Shaping a nanobody against a BrnT family toxin

The target, a bacterial BrnT family toxin: MTPLQLRFVDNAFKHGVTEDEIWEVFLNRNLSCVIVLYRKSGAEKIYNALGASEAGRYLVIGFVKETERTYRVIHANDMKDFERKRFKKLRHKK

The starting nanobody: DVQLVESGGGLVQPGGSLRLSCAASESILSKYPMAWYRQGPGEQRELVAVIFTRGSTFYADSVKGRFTISRDNAKNMVYLLMSNLRPEDTAVYYCNRIQRRPWGQGTQVTVSS

Modelled complex:
């Protein structure tokens, strides 16, 4: 179901990932992101979206689902090597 | 604050075409993804199309293959070319940066025989 809505906390941008790059990760259907559960914090579940920007920057976007259609983005970082390997493996699964 | 003004709507028959325009008051289009949204009667506003800063695009499934988003950064314009229009495309169409407020007045598109 589209459209997705994103909300950003102030700290989400502290590692130099732009809002545009975060949108690119979620919206690019040719390079679909992979969403995995990252951790539980009390009743709150934190997810990671693993994906790439338009320019090919591999990113991990941490978010909480506020609703089925609204995600609150809490952080965004470049992928580490193990995350890139995981992302490539998961993308080859169909 | 950047002002965005939508235009180009109107009444059109099913199967027809329209081009919507979005004029920006400042040179911001090369810096931000731009989007068209629409809101039909009694419906929530939905994302229709996005053009990213490097030119790639996204389309909602309901319009893919029929609508084309484009922009002219020199003229500070974003466009939505709508082809093969259907009654369910009837809505007020809004242009903005993705999810930014405030919304403009929009431009009405009505598809009716």
């Amino acid at each position: 179901m589209t459209p997705l809505q994103l909300r950003f906390v102030d700290n989400a941008f502290k590692h130099g990932v732009t809002e545009d790059e975060i949108w690119e990760v979620f919206l690019n259907r040719n390079l679909s992101c992979v969403i995995v559960l990252y951790r539980k914090s009390g009743a709150e579940k934190i997810y990671n979206a693993l994906g790439a920007s338009e320019a090919g920057r591999y990113l991990v976007i941490g978010f909480v689902k506020e609703t089925e259609r609204t995600y609150r983005v809490i952080h965004a970082n470049d992928m580490k090597d193990f995350e890139r390997k995981r992302f490539k493996k998961l993308r080859h699964k169909k | 604050d950047v002002q965005l003004v939508e235009s180009g709507g109107g009444l059109v028959q099913p199967g027809g075409s329209l081009r919507l325009s979005c004029a920006a008051s400042e040179s911001i289009l090369s810096k931000y993804p731009m989007a068209w949204y629409r809101q039909g009667p009694g419906e929530q506003r939905e994302l229709v199309a996005v053009i990213f800063t490097r030119g790639s695009t996204f389309y909602a499934d309901s319009v893919k293959g029929r609508f084309t988003i484009s922009r002219d950064n020199a003229k500070n314009m974003v466009y939505l070319l709508m082809s093969n229009l259907r009654p369910e495309d009837t809505a007020v169409y809004y242009c903005n940066r993705i999810q930014r407020r405030p919304w403009g007045q929009g431009t009405q598109v009505t598809v009716s025989s």

The site centres on a target helix bearing acidic Glu19, Asp20 and Glu24 alongside hydrophobic Trp23 and Leu27. Nearby are a strand containing Gln5 and Leu6, and loops carrying Arg29 and Glu54.

Numbering is sequential along each chain, with no antibody scheme. All structures and binding changes here are computed by modelling the interface, not measured. Each step alters the nanobody and is compared with the reference, the best design so far.

Q: Lys31 grazes the target's Asp20, while Phe52 rests against its Glu24, Leu27 and Glu54. What happens with Lys31 to Gln and Phe52 to Asp?

A: Predicted binding is much weaker, with no reliable pose. A negative charge among glutamates is a likely problem, though either substitution could contribute.

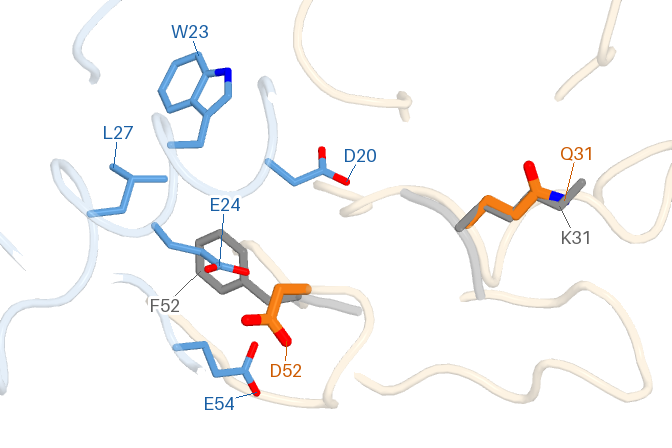
Lys31 to Gln and Phe52 to Asp near target Asp20, Glu24, Leu27 and Glu54, with old side chains gray, new ones orange and target residues blue. Dashes in these pictures mark polar contacts in a single prediction; the text goes by what most predictions agree on, which may be fewer bonds.

Q: Tyr32 brushes the target's Asp20, and Ser56 has a backbone hydrogen bond to its Glu54. How do Tyr32 to Arg and Ser56 to Gly fare?

A: The pair scores below the reference, and its placement is uncertain. Glycine may loosen CDR2, but its effect cannot be separated from the arginine's.

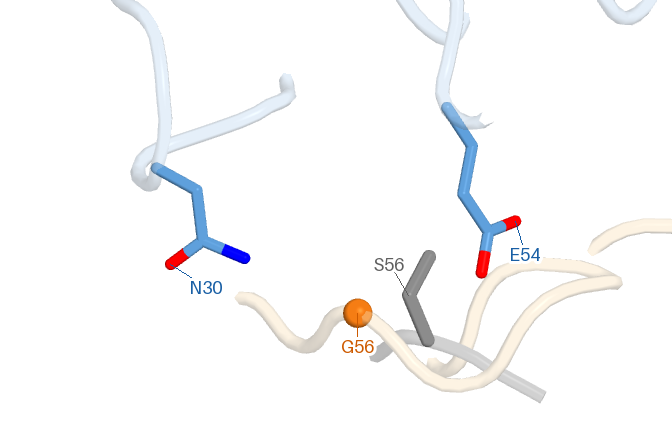
Ser56 to Gly near target Asn30 and Glu54.

Q: Phe58 lies against the target's Thr2, Leu27 and Arg29. What does Phe58 to Trp do?

A: The predicted effect is positive, and this becomes the reference. Trp58 still meets Leu27 and Arg29 and adds a hydrogen bond to the Leu27 backbone, probably through the ring NH that phenylalanine lacks. The pose shifts, bringing Pro33 onto the target's Glu19 and costing Gln99 its contacts with the target's Leu6 and Trp23.

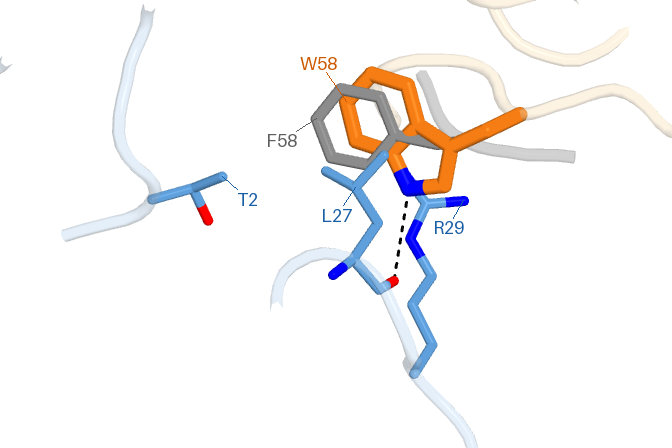
Phe58 to Trp beside target Thr2, Leu27 and Arg29.

Q: Tyr32 now skims the target's Glu19. What about Tyr32 to Asp?

A: It is predicted to bind far worse, with no dependable pose. Repulsion from the acidic helix is a plausible cause.

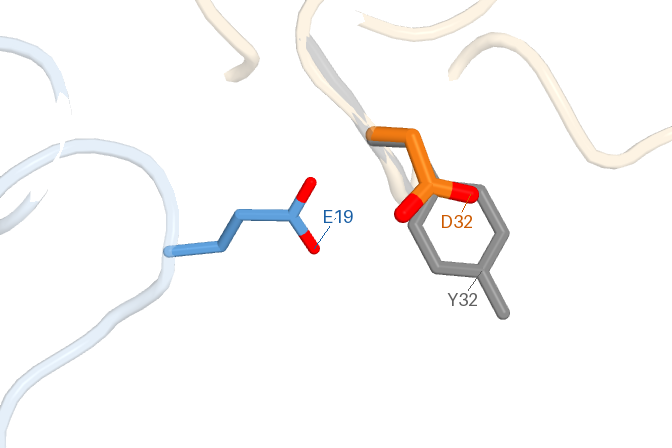
Tyr32 to Asp near target Glu19.

Q: Phe52 touches the target's Asp20 and Glu24, and Trp58 holds its Leu27 and Arg29. What follows from Phe52 to Asn with Trp58 to Phe?

A: The predicted effect is strongly negative, and no clear pose emerges. The starting design docks with Phe58, so losing the ring at 52 probably adds to the cost of removing tryptophan.

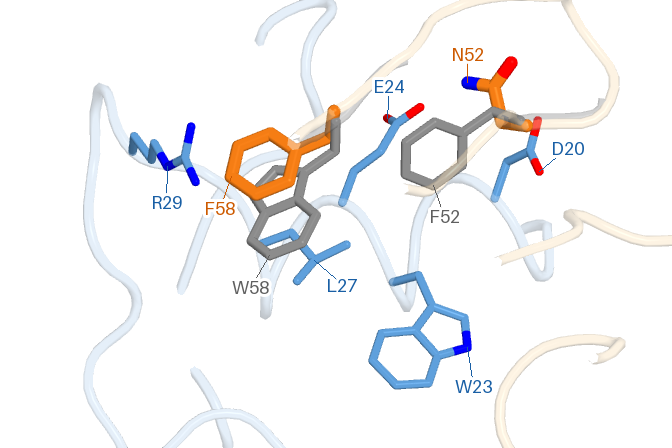
Phe52 to Asn and Trp58 to Phe near target Asp20, Glu24, Leu27 and Arg29.

Q: Arg97 just reaches the target's Glu19. Suppose Arg97 to Lys accompanies Trp58 to Phe, at the contact with the target's Leu27 and Arg29?

A: This scores far below the reference and cannot be placed reliably. Phenylalanine cannot supply tryptophan's hydrogen bond, and lysine may substitute poorly for arginine despite its matching charge.

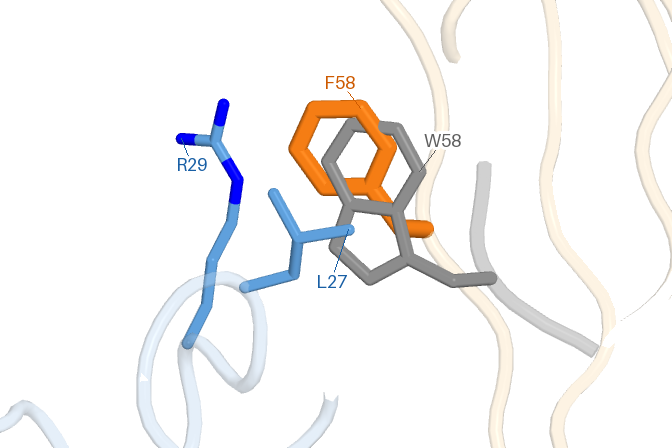
Trp58 to Phe beside target Leu27 and Arg29.

Q: Pro33 sits against the target's Glu19, which Tyr32 only grazes. What comes of Tyr32 to His and Pro33 to Leu?

A: Predicted binding is about the same, so the reference stays. His32 and the Leu33 backbone hydrogen-bond to the target's Asp20, and Leu33 lies against its Asp20 and Glu24. The pose shifts, and losses such as Tyr37's contact with the target's Leu4 may offset these gains.

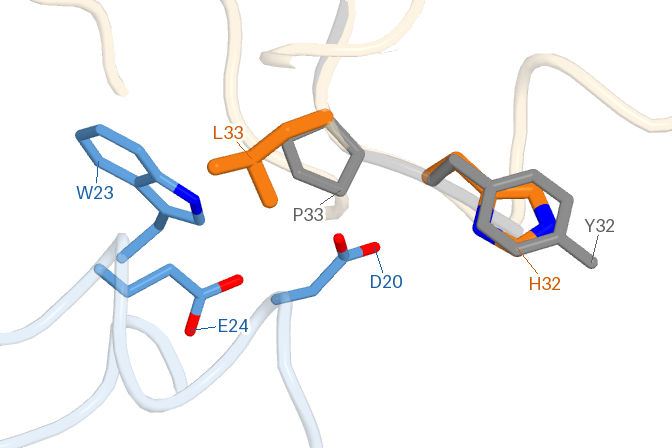
Tyr32 to His and Pro33 to Leu near target Asp20, Trp23 and Glu24.

Q: Ser56 lightly touches the target's Glu24, and Trp58 bonds to its Leu27 backbone. How do Ser56 to Arg and Trp58 to Asp compare?

A: The pair is predicted to bind much worse, without a trustworthy pose. Aspartate offers Leu27 little hydrophobic surface, which may explain it, but the arginine could also matter.

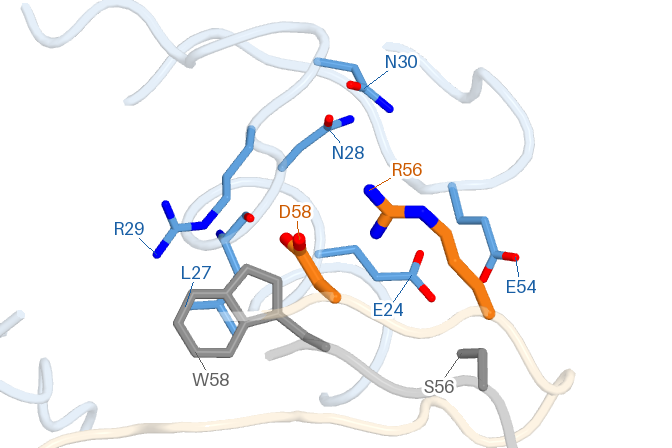
Ser56 to Arg and Trp58 to Asp near target Glu24, Leu27, Arg29 and Glu54.

Q: Arg54 forms a salt bridge with the target's Glu24. Ile98 rests on the target's Trp23 and pairs backbones with its Leu6. What of Arg54 to Thr and Ile98 to Phe?

A: The predicted effect is heavily negative, and the pose is unresolved. Threonine cannot form a salt bridge and phenylalanine may crowd Trp23; either could be responsible.

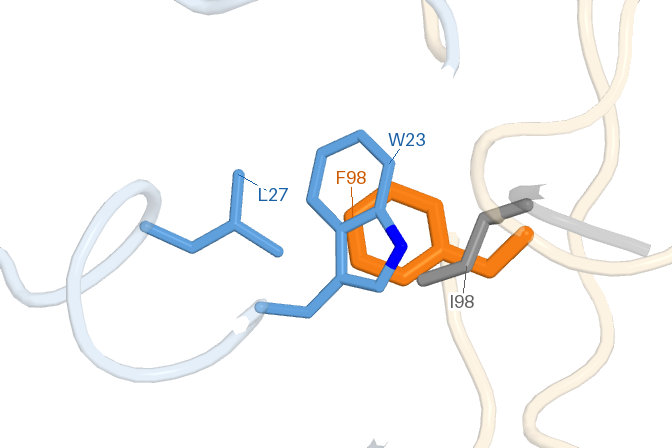
Ile98 to Phe beside target Trp23 and Leu27.

Q: Phe52 lies along the target's Asp20 and Glu24. What does one added hydroxyl do, in Phe52 to Tyr?

A: Predicted binding is far weaker, with no convincing pose. Together with the aspartate and asparagine variants, this suggests that the position needs a snug, nonpolar ring.

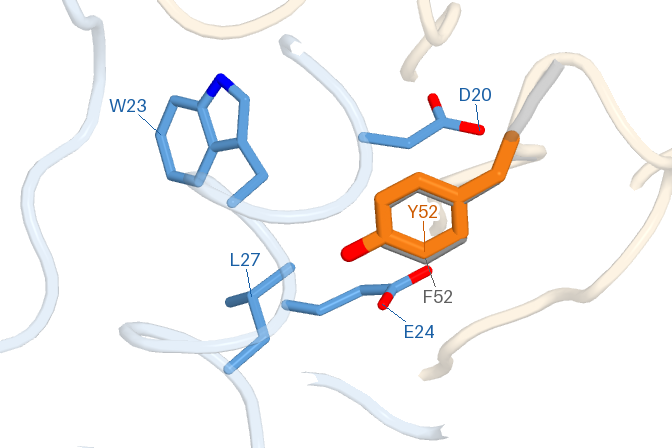
Phe52 to Tyr near target Asp20, Trp23, Glu24 and Leu27.

Q: Tyr32 and Arg101 only brush the target, at its Glu19 and Gln5 respectively. What happens with Tyr32 to Leu and Arg101 to Lys?

A: They score far below the reference. Leu32 has no lasting contact, Lys101 still brushes Gln5, and neighbouring Arg100 leaves the target's Arg7. These small changes do not explain so large a drop.

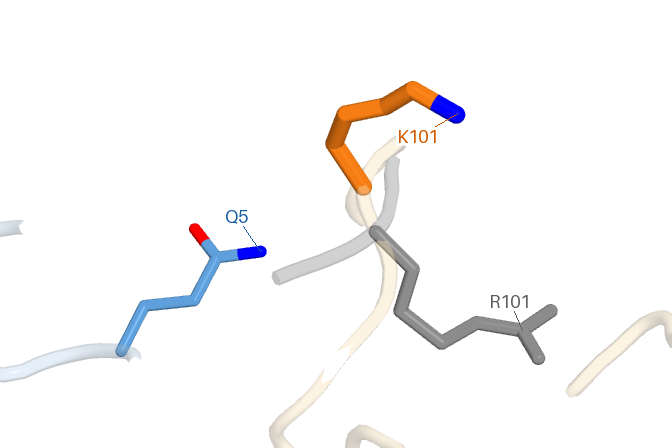
Arg101 to Lys near target Gln5.

Q: Pro33 contacts the target's Glu19. How does Pro33 to Lys fare?

A: It is predicted to bind far worse, and its placement is unreliable. Despite the nearby acids, a long charged side chain may fit poorly where nonpolar proline and leucine are accommodated.

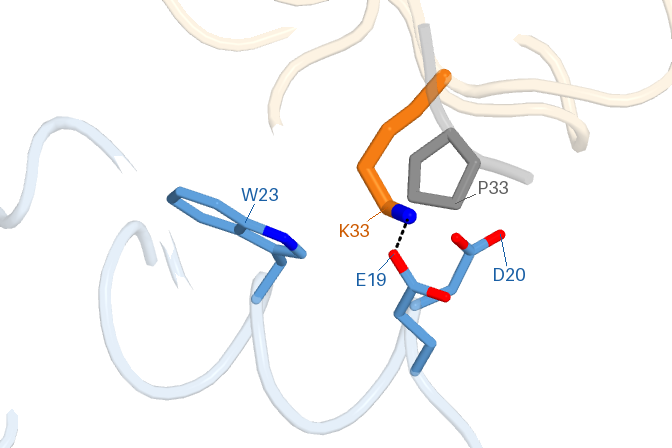
Pro33 to Lys near target Glu19, Asp20 and Trp23.

Q: Arg100 pairs backbones with the target's Leu6 and touches its Gln5 and like-charged Arg7. What is the effect of Arg100 to Met?

A: The predicted effect is negative. Met100 makes no consistent contact, and Pro33 and Phe52 lose the target's Glu19 and Asp20 respectively. Arginine's contacts seem to outweigh any repulsion.

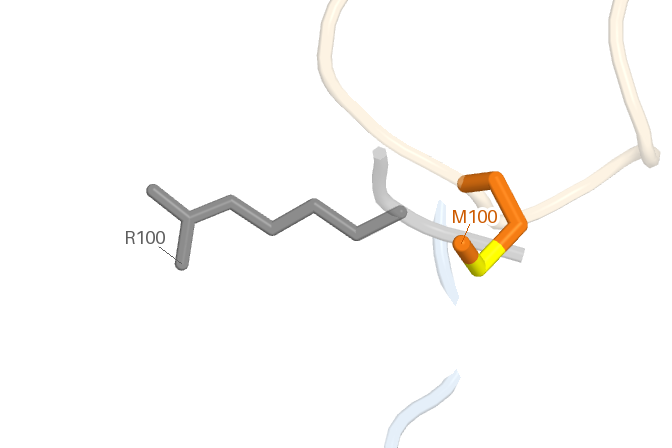
Arg100 to Met, with no target residue close enough to draw.

Q: Ile98 and Arg100 both bond to the target's Leu6 backbone, and Ile98 also meets its Trp23. What about Ile98 to Val with Arg100 to Gly?

A: Predicted binding is weaker. Val98 keeps Trp23, Gly100 disengages, and neither retains the Leu6 bond. As with methionine, removing Arg100 may unsettle CDR3, though valine could share the cost.

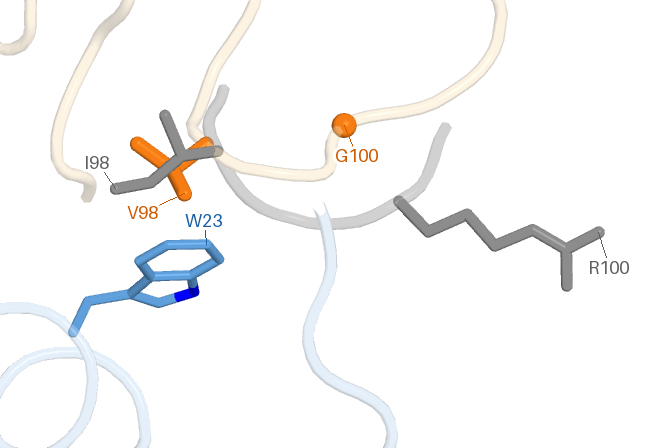
Ile98 to Val and Arg100 to Gly, with target Trp23.

Q: Leu29 has no regular target contact, while Pro33 meets the target's Glu19. What do Leu29 to Val and Pro33 to Leu bring?

A: The pair scores above the reference and replaces it. Val29 stays off the target, while Leu33 lies against its Asp20 and Glu24 and bonds to Asp20 through the backbone, plausibly using the NH that proline lacks. The pose shifts, bringing Val50 to the target's Leu27, and Phe52 and Thr53 to its Glu54. Leu33 gave no net gain alongside His32, so its partner substitution appears to matter.

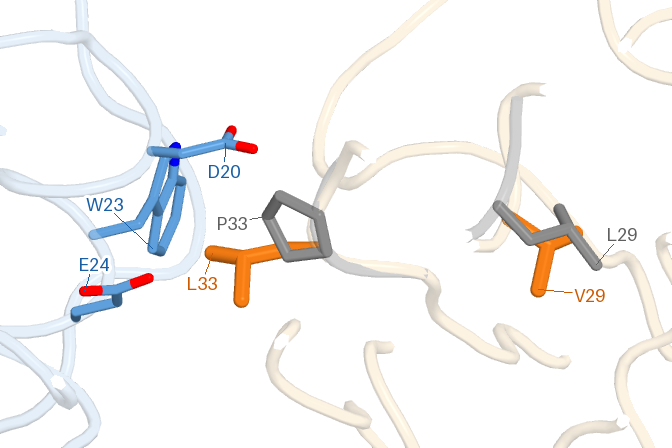
Leu29 to Val and Pro33 to Leu, with target Asp20, Trp23 and Glu24.

Q: Gly55 and Ser56 both make backbone hydrogen bonds to the target's Glu54, and Ser56 also lies against it with a further hydrogen bond. What follows from Gly55 to Ile and Ser56 to Ile?

A: Predicted binding is stronger, and both substitutions enter the reference. The backbone bonds survive, Ile56 rests on the target's Asn30 and Glu54, and Arg97 gains a salt bridge to its Asp20. Added packing may outweigh serine's lost bond, though neither isoleucine is tested alone.

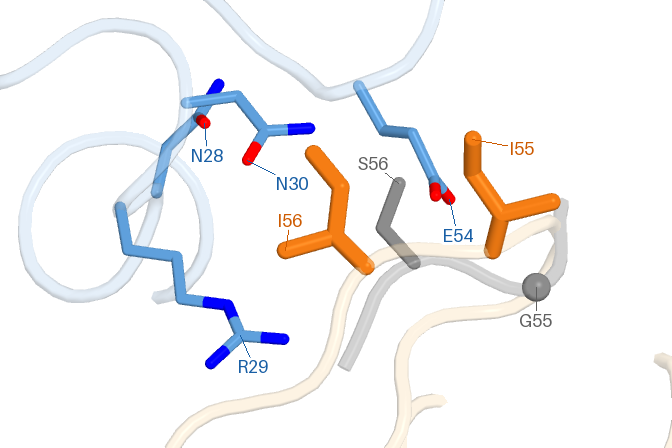
Gly55 to Ile and Ser56 to Ile near target Asn28, Arg29, Asn30 and Glu54.

Q: In this pose Gln99 touches the target's Gln5 and Trp23 and hydrogen-bonds to its Leu6 backbone. What does Gln99 to Leu do?

A: The predicted effect is strongly negative. Leu99 keeps only Trp23, and Ile56 loses the target's Asn30, although Asp61 gains a salt bridge to its Arg29. The glutamine amide probably anchors CDR3 to the strand in a way leucine cannot.

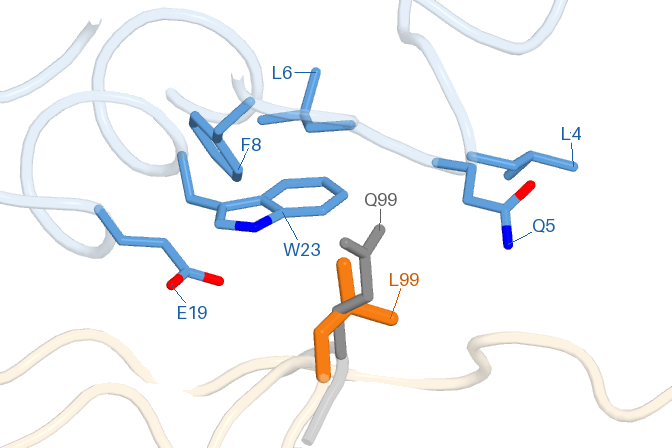
Gln99 to Leu near target Gln5, Leu6 and Trp23.

Q: Tyr59 sits at the fringe of the target's Arg29. How does Tyr59 to Phe compare?

A: Predicted binding is essentially unchanged, and the reference stands. Phe59 grazes Arg29 likewise, suggesting that the hydroxyl contributes little.

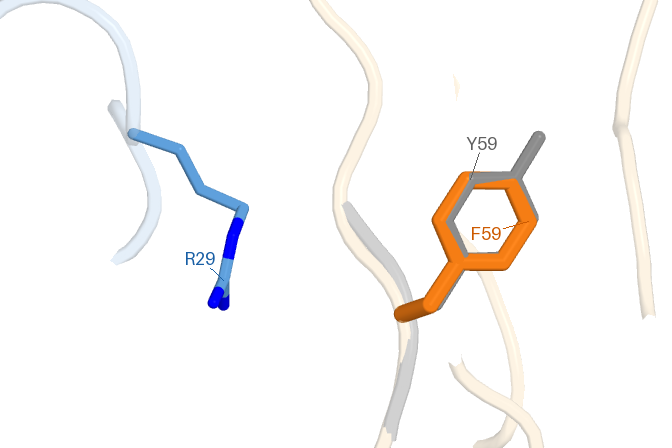
Tyr59 to Phe near target Arg29.

The best design carries Leu29 to Val, Pro33 to Leu, Gly55 to Ile, Ser56 to Ile and Phe58 to Trp. It is predicted to bind far better than the start, with a confidently modelled interface.

Its sequence: DVQLVESGGGLVQPGGSLRLSCAASESIVSKYLMAWYRQGPGEQRELVAVIFTRIITWYADSVKGRFTISRDNAKNMVYLLMSNLRPEDTAVYYCNRIQRRPWGQGTQVTVSS

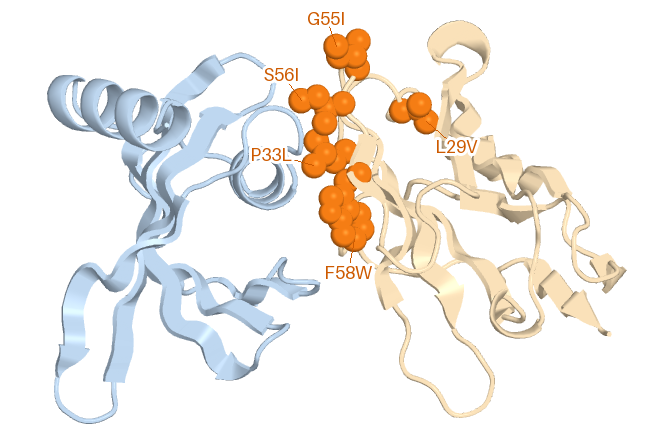
The final complex, with the target pale blue, the nanobody pale orange and side chains that differ from the start as orange spheres.

What does this target want? The predictions favor hydrophobic cover for its helix: the nanobody's Val50, Phe52 and Trp58 on Leu27, Ile98 on Trp23, and Leu33, introduced with Val29, against Asp20 and Glu24. They favor CDR2 backbone bonds to the target's Glu54, with the isoleucine pair at 55 and 56. In CDR3 they favor the Gln99 amide at the target's Leu6 backbone, and Arg97 and Arg100, which end up in salt bridges with its Asp20 and Glu19.

They disfavor polar groups at nanobody position 52, smaller side chains at 58, aspartate at 32, lysine at 33, and trading Gln99 or Arg100 for a nonpolar residue.